Client: My target is PtsN, a PTS IIA-like nitrogen-regulatory protein from a gammaproteobacterium: MQISEILSSDSVLCGQSCSSKKSTLEELSKLLADTDPSISYIEVFDCLIAREKLGSTGLGKGVAIPHGRFKGGKKTIAAFIQLQHGINYDAIDDAPVDILFALLVPEDSTDEHLKILSHLAELFSNNETLEQLRSESSIDRIYKILTG

The starting design is a 75-residue minibinder: GREEVRRRIREVDELIRQLFIPAIKVMFAFDEAYAQIGGGEKVRLVREYQATRGKYKEISRILNEMKRELEAMLQ

This is the structural model for those sequences.
């Protein structure tokens, strides 16, 4: 599975000024819900928040992968935000988070997300890639880095 | 000498970078187990996961402190 199959350039934002974990998750929820008018962003937000309460999805190096299994979902969908300034996220290295790649996975999905997460792990483990994502101001260029 | 210190910094940096993948894998394993376990065992699993995250935070703090100490030796 390729990132381009789950991420539209319409679901990518950059240079965002969200200042808290909660407001950033709300913005990501709106991006995710915009992919399907039958999806309520409030229900997506509740889903992402519920998962975060089990343990922050901030994985270090300024990266978070907010995610959840969504009962109303038919396929995996994604959204991406690059923040202008890092936010407190209770990340595993206590560093501020400024790169967020959100995932909604169908509740009955078993193996689909493992391939996506393996790809994201490789992508975000590369420090040069992270610096490119942080310095870029073009949504189209960010989309290309993410899907490349 | 200074080159040995720089080599040590690169080694610590590599260890910090290497923490990223295991953290993701632990998160995946937790998510999969959480989806399959029921009832009161979920509470125990969450507690264990949060404790594991705490240990990762401590390791990350120690590695970053080591790096800062090594960098100070170059000043």
């Amino acid at each position: 599975m390729q990132i381009s199959e789950i991420l539209s350039s319409d679901s990518v934002l950059c240079g965002q000024s969200c200042s808290s974990k909660k407001s950033t998750l709300e913005e990501l929820s709106k991006l995710l819900a915009d992919t399907d008018p039958s999806i309520s962003y409030i229900e997506v937000f509740d889903c992402l928040i519920a998962r975060e309460k089990l343990g922050s999805t901030g994985l270090g190096k300024g990266v978070a992968i907010p995610h959840g299994r969504f009962k109303g979902g038919k396929k995996t969908i994604a959204a991406f935000i690059q923040l202008q300034h890092g936010i407190n996220y209770d990340a595993i290295d206590d560093a501020p988070v400024d790169i967020l790649f959100a995932l909604l996975v169908p509740e009955d999905s078993t193996d689909e997300h493992l391939k996506i997460l393996s790809h994201l792990a490789e992508l975000f483990s590369n420090n040069e890639t992270l610096e490119q994502l942080r310095s870029e101001s073009s949504i189209d260029r960010i989309y290309k880095i993410l899907t490349g | 000498g200074r080159e040995e210190v720089r080599r040590r910094i690169r080694e610590v940096d590599e260890l910090i970078r290497q923490l990223f993948i295991p953290a993701i894998k632990v998160m995946f394993a937790f998510d999969e187990a959480y989806a399959q376990i029921g009832g009161g065992e979920k509470v125990r699993l969450v507690r264990e996961y949060q404790a594991t995250r705490g240990k990762y935070k401590e390791i990350s703090r120690i590695l970053n402190e080591m790096k800062r100490e090594l960098e100070a030796m170059l000043q």

How does it sit?

Consultant: It uses two helices. On the first, binder F20, I24 and M27 gather around target L59, while D31 and E32 pair with target R51 and R69. On the second, binder R53 and K57 reach the target's acidic loop around D90. All structures and outcomes here are computed estimates, still to be confirmed by experiment. Each design is compared with the parent, the best so far.

Client: Binder K57 forms salt bridges with target D90 and D94 and rests against I92. Does K57N improve recognition?

Consultant: No; predicted recognition is about the same, so the parent stays. N57 hydrogen-bonds to D94 and the I92 backbone, which may make up for the lost charge pairing.

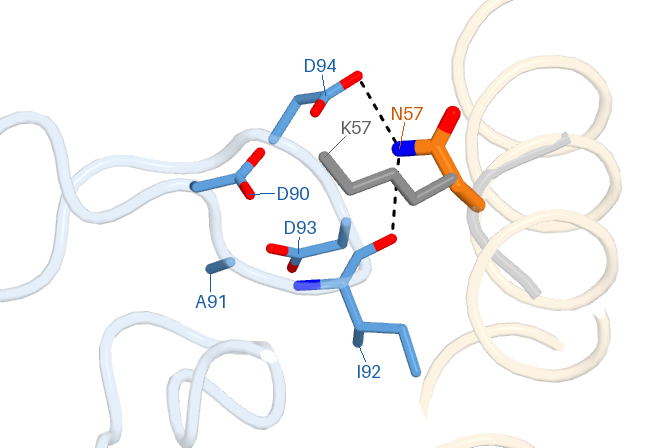
K57N beside target D90 through D94, with the old side chain gray, the new one orange and target residues blue. The close-ups each come from a single predicted structure, whose polar contacts are dashed; the text follows the consensus of the predictions, so the two can differ.

Client: Binder D31, in the first helix, has a salt bridge to target R51 and a hydrogen bond to H67. Tell me whether D31S affects binding.

Consultant: It seems to: predicted binding improves, and this becomes the parent. S31 hydrogen-bonds to both residues, and binder F28 gains contact with target L103. A small hydroxyl may fit here more easily than a carboxylate, which is costly to strip of water.

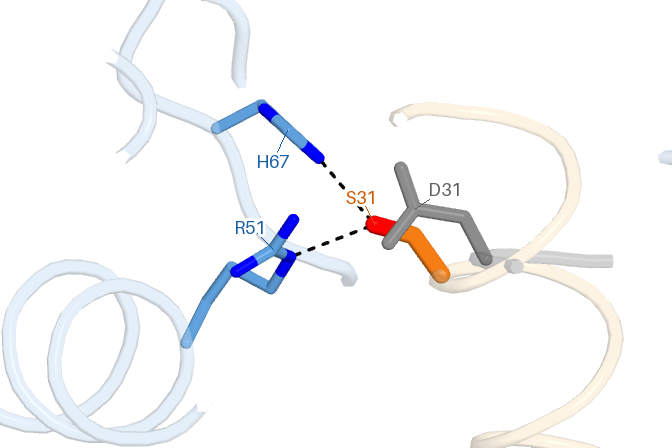
D31S with target R51 and H67.

Client: Binder F20 lies against target L59, G60, K61, V63, F124 and S125. What does F20V do to affinity?

Consultant: It leaves predicted affinity essentially alone, and F20 stays. Valine reaches only S125, while binder I24 picks up target I65. The contacts don't explain why losing so much packing costs so little.

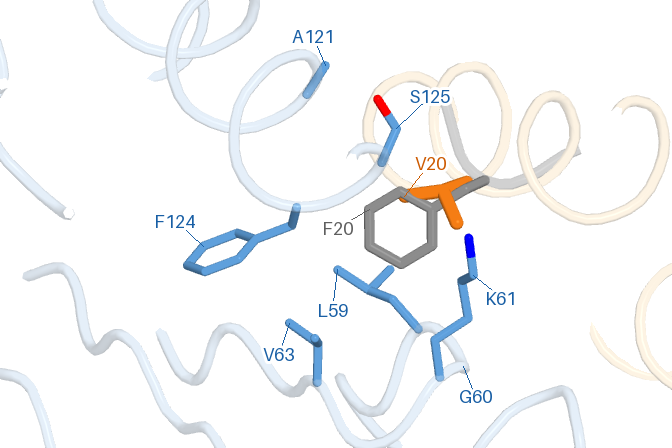
F20V near target L59, V63, F124 and S125.

Client: Binder R17, in the first helix, touches target S125. Does R17H improve recognition?

Consultant: No, the prediction hardly moves, and the parent stands. Histidine still touches S125 and hydrogen-bonds to its backbone, so arginine's charge seems dispensable.

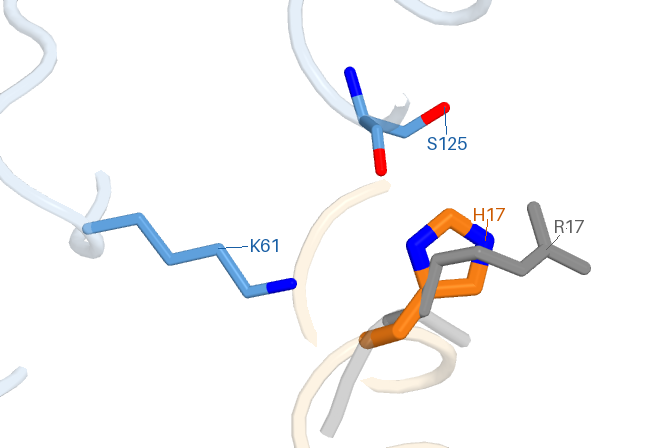
R17H with target K61 and S125.

Client: Binder I24 contacts target L59 and A121. Tell me whether I24E affects binding.

Consultant: It doesn't appear to in the model, so I24 remains. Glutamate lies along L59, I65, L117 and A121 and hydrogen-bonds to the A121 backbone. Those contacts may offset the cost of placing a charge among hydrophobic residues.

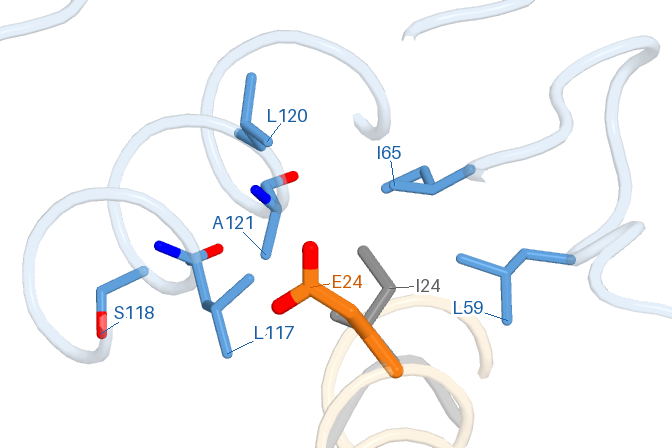
I24E among target L59, I65, L117 and A121.

Client: Binder Y56, in the second helix, leans on target I92. What does Y56Q do to affinity?

Consultant: It raises predicted affinity, giving a new parent. Glutamine still meets I92. Over on the first helix, binder I24 gains target I65 and L120, and M27 gains I65, although F20 loses K61. Perhaps removing the bulky ring lets the binder settle differently.

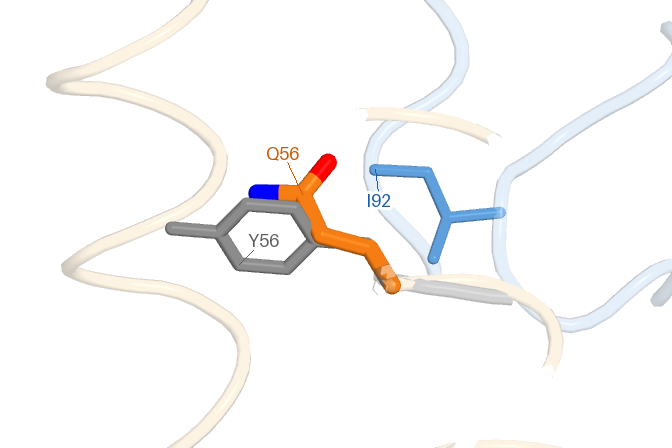
Y56Q beside target I92.

Client: Binder Q50, on that same helix, hydrogen-bonds to the backbone of target L54. Does Q50R improve recognition?

Consultant: No; computed recognition is unaffected, and Q50 is kept. Arginine bonds to the backbone of both K53 and L54. Either side chain can apparently serve as the donor.

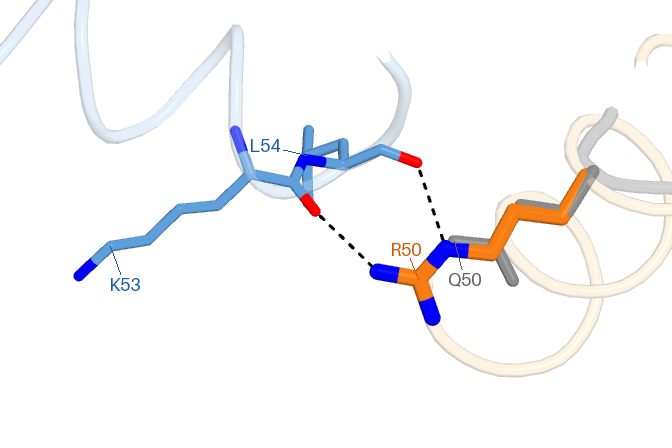
Q50R with target K53 and L54.

Client: Binder I24 now touches target L59, I65, L117, L120 and A121. Tell me whether I24L affects binding.

Consultant: Predicted binding is much the same, so the parent holds. Leucine keeps all but I65. Together with the glutamate result, this suggests a tolerant position.

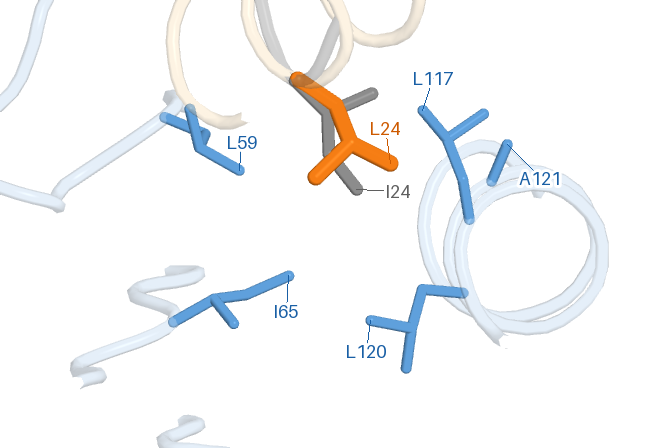
I24L among target L59, I65, L117, L120 and A121.

Client: Binder S31 hydrogen-bonds to target R51 and H67. What does S31D do to affinity?

Consultant: It reduces predicted affinity, so serine stays. Aspartate restores the R51 salt bridge and bonds to H67, but binder M27 loses target I65, F28 loses L120, and E32 loses a backbone bond to D111. As before, the larger, charged group seems to fit less well with the surrounding packing.

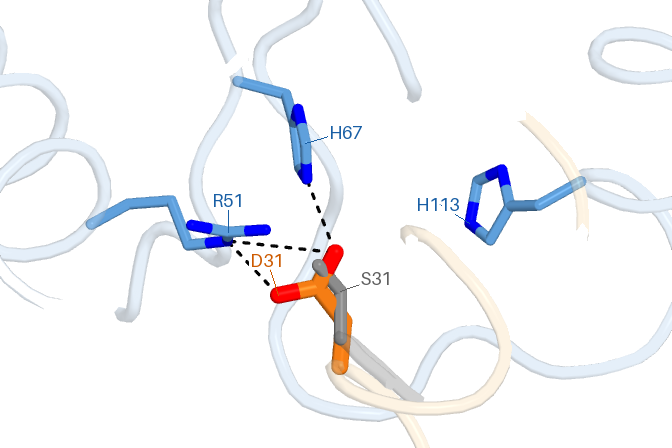
S31D with target R51, H67 and H113.

Client: Binder G1, at the chain's start, has no lasting contact with the target. Does G1S improve recognition?

Consultant: No, nothing much changes in the prediction, and it isn't carried forward. Serine makes no lasting contact either.

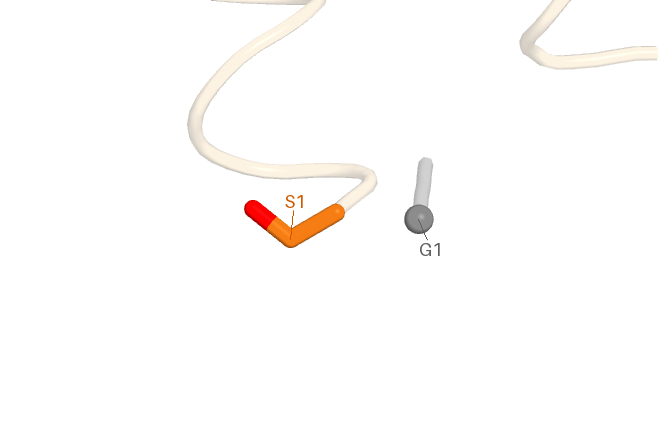
G1S, with no target residue close enough to draw.

Client: Binder R53 lies against target G55 and S56, hydrogen-bonds to the S56 and D90 backbones, and forms a salt bridge with D90. Tell me whether R53Y affects binding.

Consultant: It seems to: predicted binding weakens, and R53 is retained. Tyrosine touches S56 and I92 and bonds to the backbones of G58, D90 and I92. The salt bridge goes, and the first helix loses some packing with target I65 and L120. Arginine's flexibility and charge probably suit these loops better than a rigid ring does.

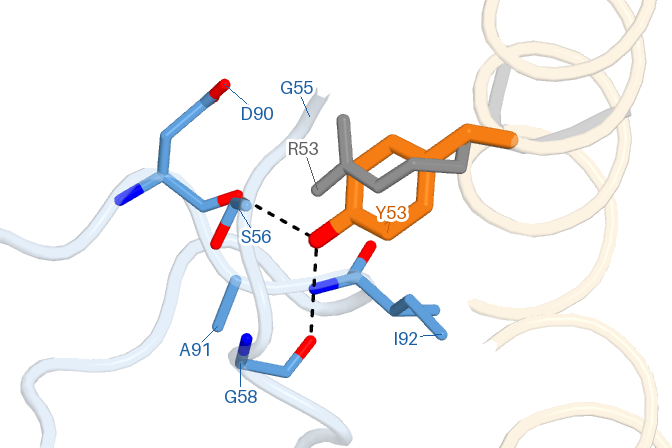
R53Y near target G55, S56, G58, D90 and I92.

Client: Binder P22 sits within the first helix and has no stable target contact. What does P22I do to affinity?

Consultant: It raises predicted affinity, and this is the new parent. I22 has no stable contact either, but binder F20 gains target G60 and K61, and I21 gains S125. Meanwhile I24 loses I65 and L120, and M27 loses I65. Proline cannot donate a backbone hydrogen bond, so replacing it may steady the helix that presents these side chains.

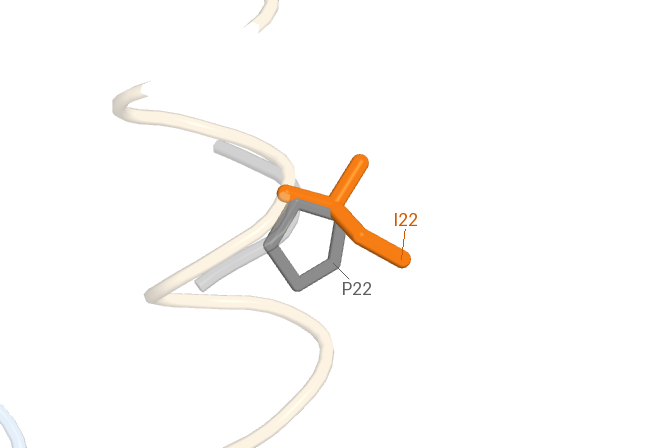
P22I, with no target residue near enough to show.

Client: Binder M27 rests on target T57, L59 and H67. Does M27D improve recognition?

Consultant: No; modelled recognition stays about level, and M27 remains. Aspartate keeps L59 and forms a salt bridge with R51, while binder R53 and K57 lose theirs with target D90 and D94, respectively. The gains and losses may cancel.

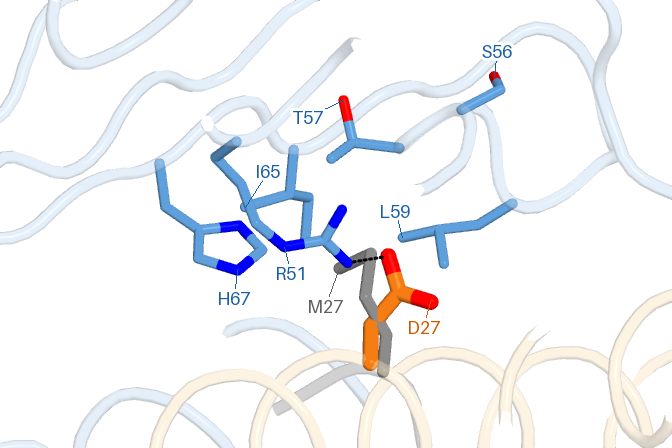
M27D near target R51, T57, L59 and H67.

Client: Binder E32 forms a salt bridge with target R69, and touches and hydrogen-bonds to H113. Tell me whether E32S affects binding.

Consultant: It doesn't appear to in the prediction, so the parent is unchanged. Serine only grazes R69, which suggests those polar contacts add little overall.

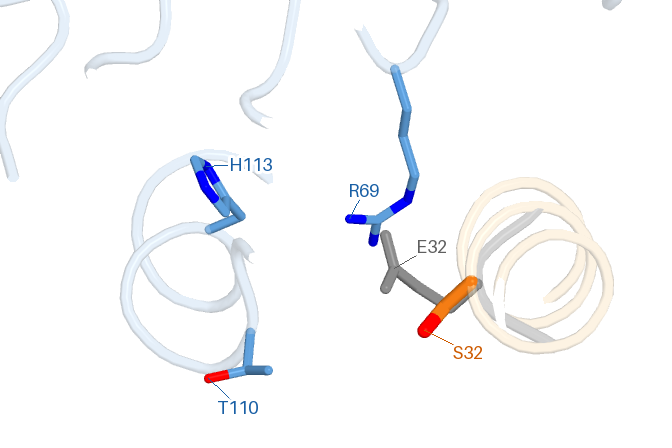
E32S with target R69, T110 and H113.

Client: And what does E32D do to affinity, starting from the same contacts with R69 and H113?

Consultant: It leaves computed affinity about where it is, and E32 stays. The shorter acid keeps the salt bridge and the hydrogen bond. Given the serine result, neither length nor charge looks critical here.

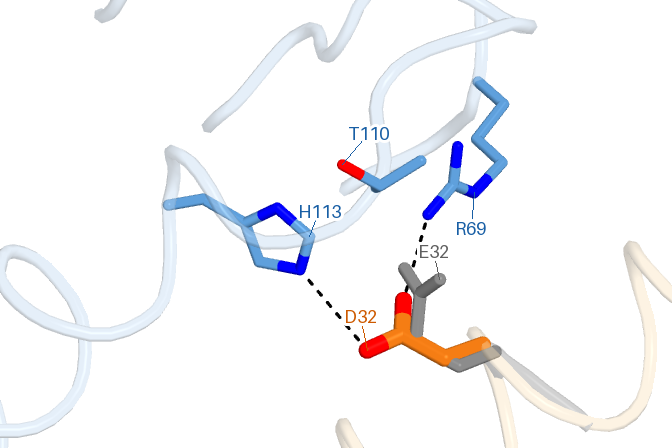
E32D with target R69, T110 and H113.

Client: Binder I16, in the first helix, makes no persistent target contact. Does I16L improve recognition?

Consultant: No; predicted recognition is unaffected, and I16 is kept. Leucine also stays off the target, so the interface probably has little to notice.

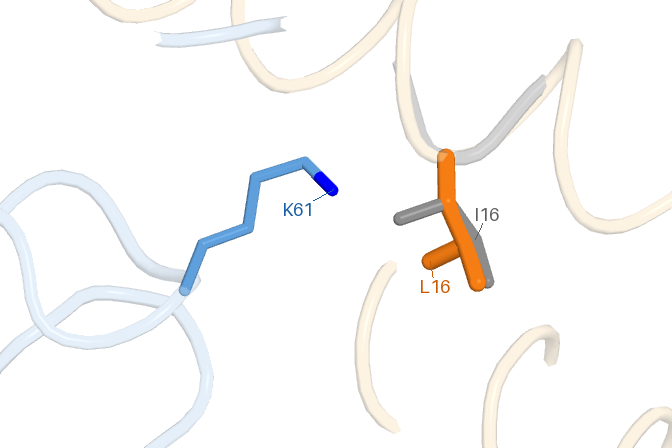
I16L with target K61.

Client: Which design comes out best overall?

Consultant: The one carrying D31S, Y56Q and P22I. It is predicted to bind far better than the start, with a confidently modelled interface. Its sequence is: GREEVRRRIREVDELIRQLFIIAIKVMFAFSEAYAQIGGGEKVRLVREYQATRGKQKEISRILNEMKRELEAMLQ

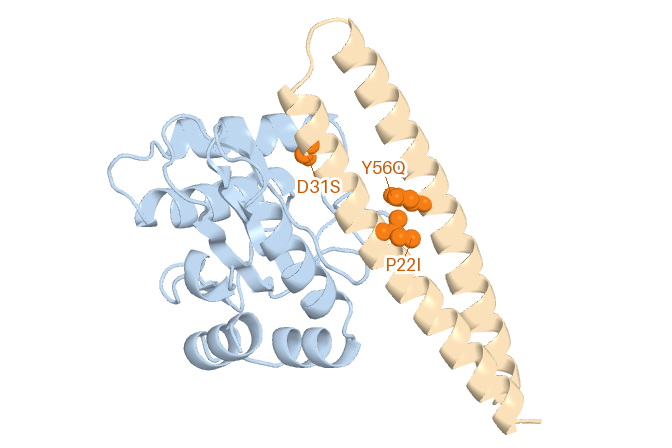
The final complex, with the target pale blue, the binder pale orange and side chains that differ from the start as orange spheres.

Client: So what does this target want from a binder?

Consultant: The predictions favor a proline-free first helix laying hydrophobic side chains across the target. Binder F20, I21, I24 and M27 cover the area around target L59 and A121, F28 meets I65, L103 and L117, and F30 and Y34 cover L54. Positions 20, 24 and 27 tolerate the replacements tried, while 21, 28, 30 and 34 are untested.

The clearer preferences are polar. The predictions favor a small, neutral serine at binder position 31, bonding to target R51 and H67, arginine at 53, reaching the S56 and D90 loops, and glutamine at 56, against I92. Positions 32, 50 and 57 accept other polar side chains.

They argue against proline at 22, aspartate at 31, and tyrosine at 53 or 56. A salt bridge is no guarantee of stronger predicted binding, and a residue off the interface can still matter, probably by shaping the helix that carries the contacts.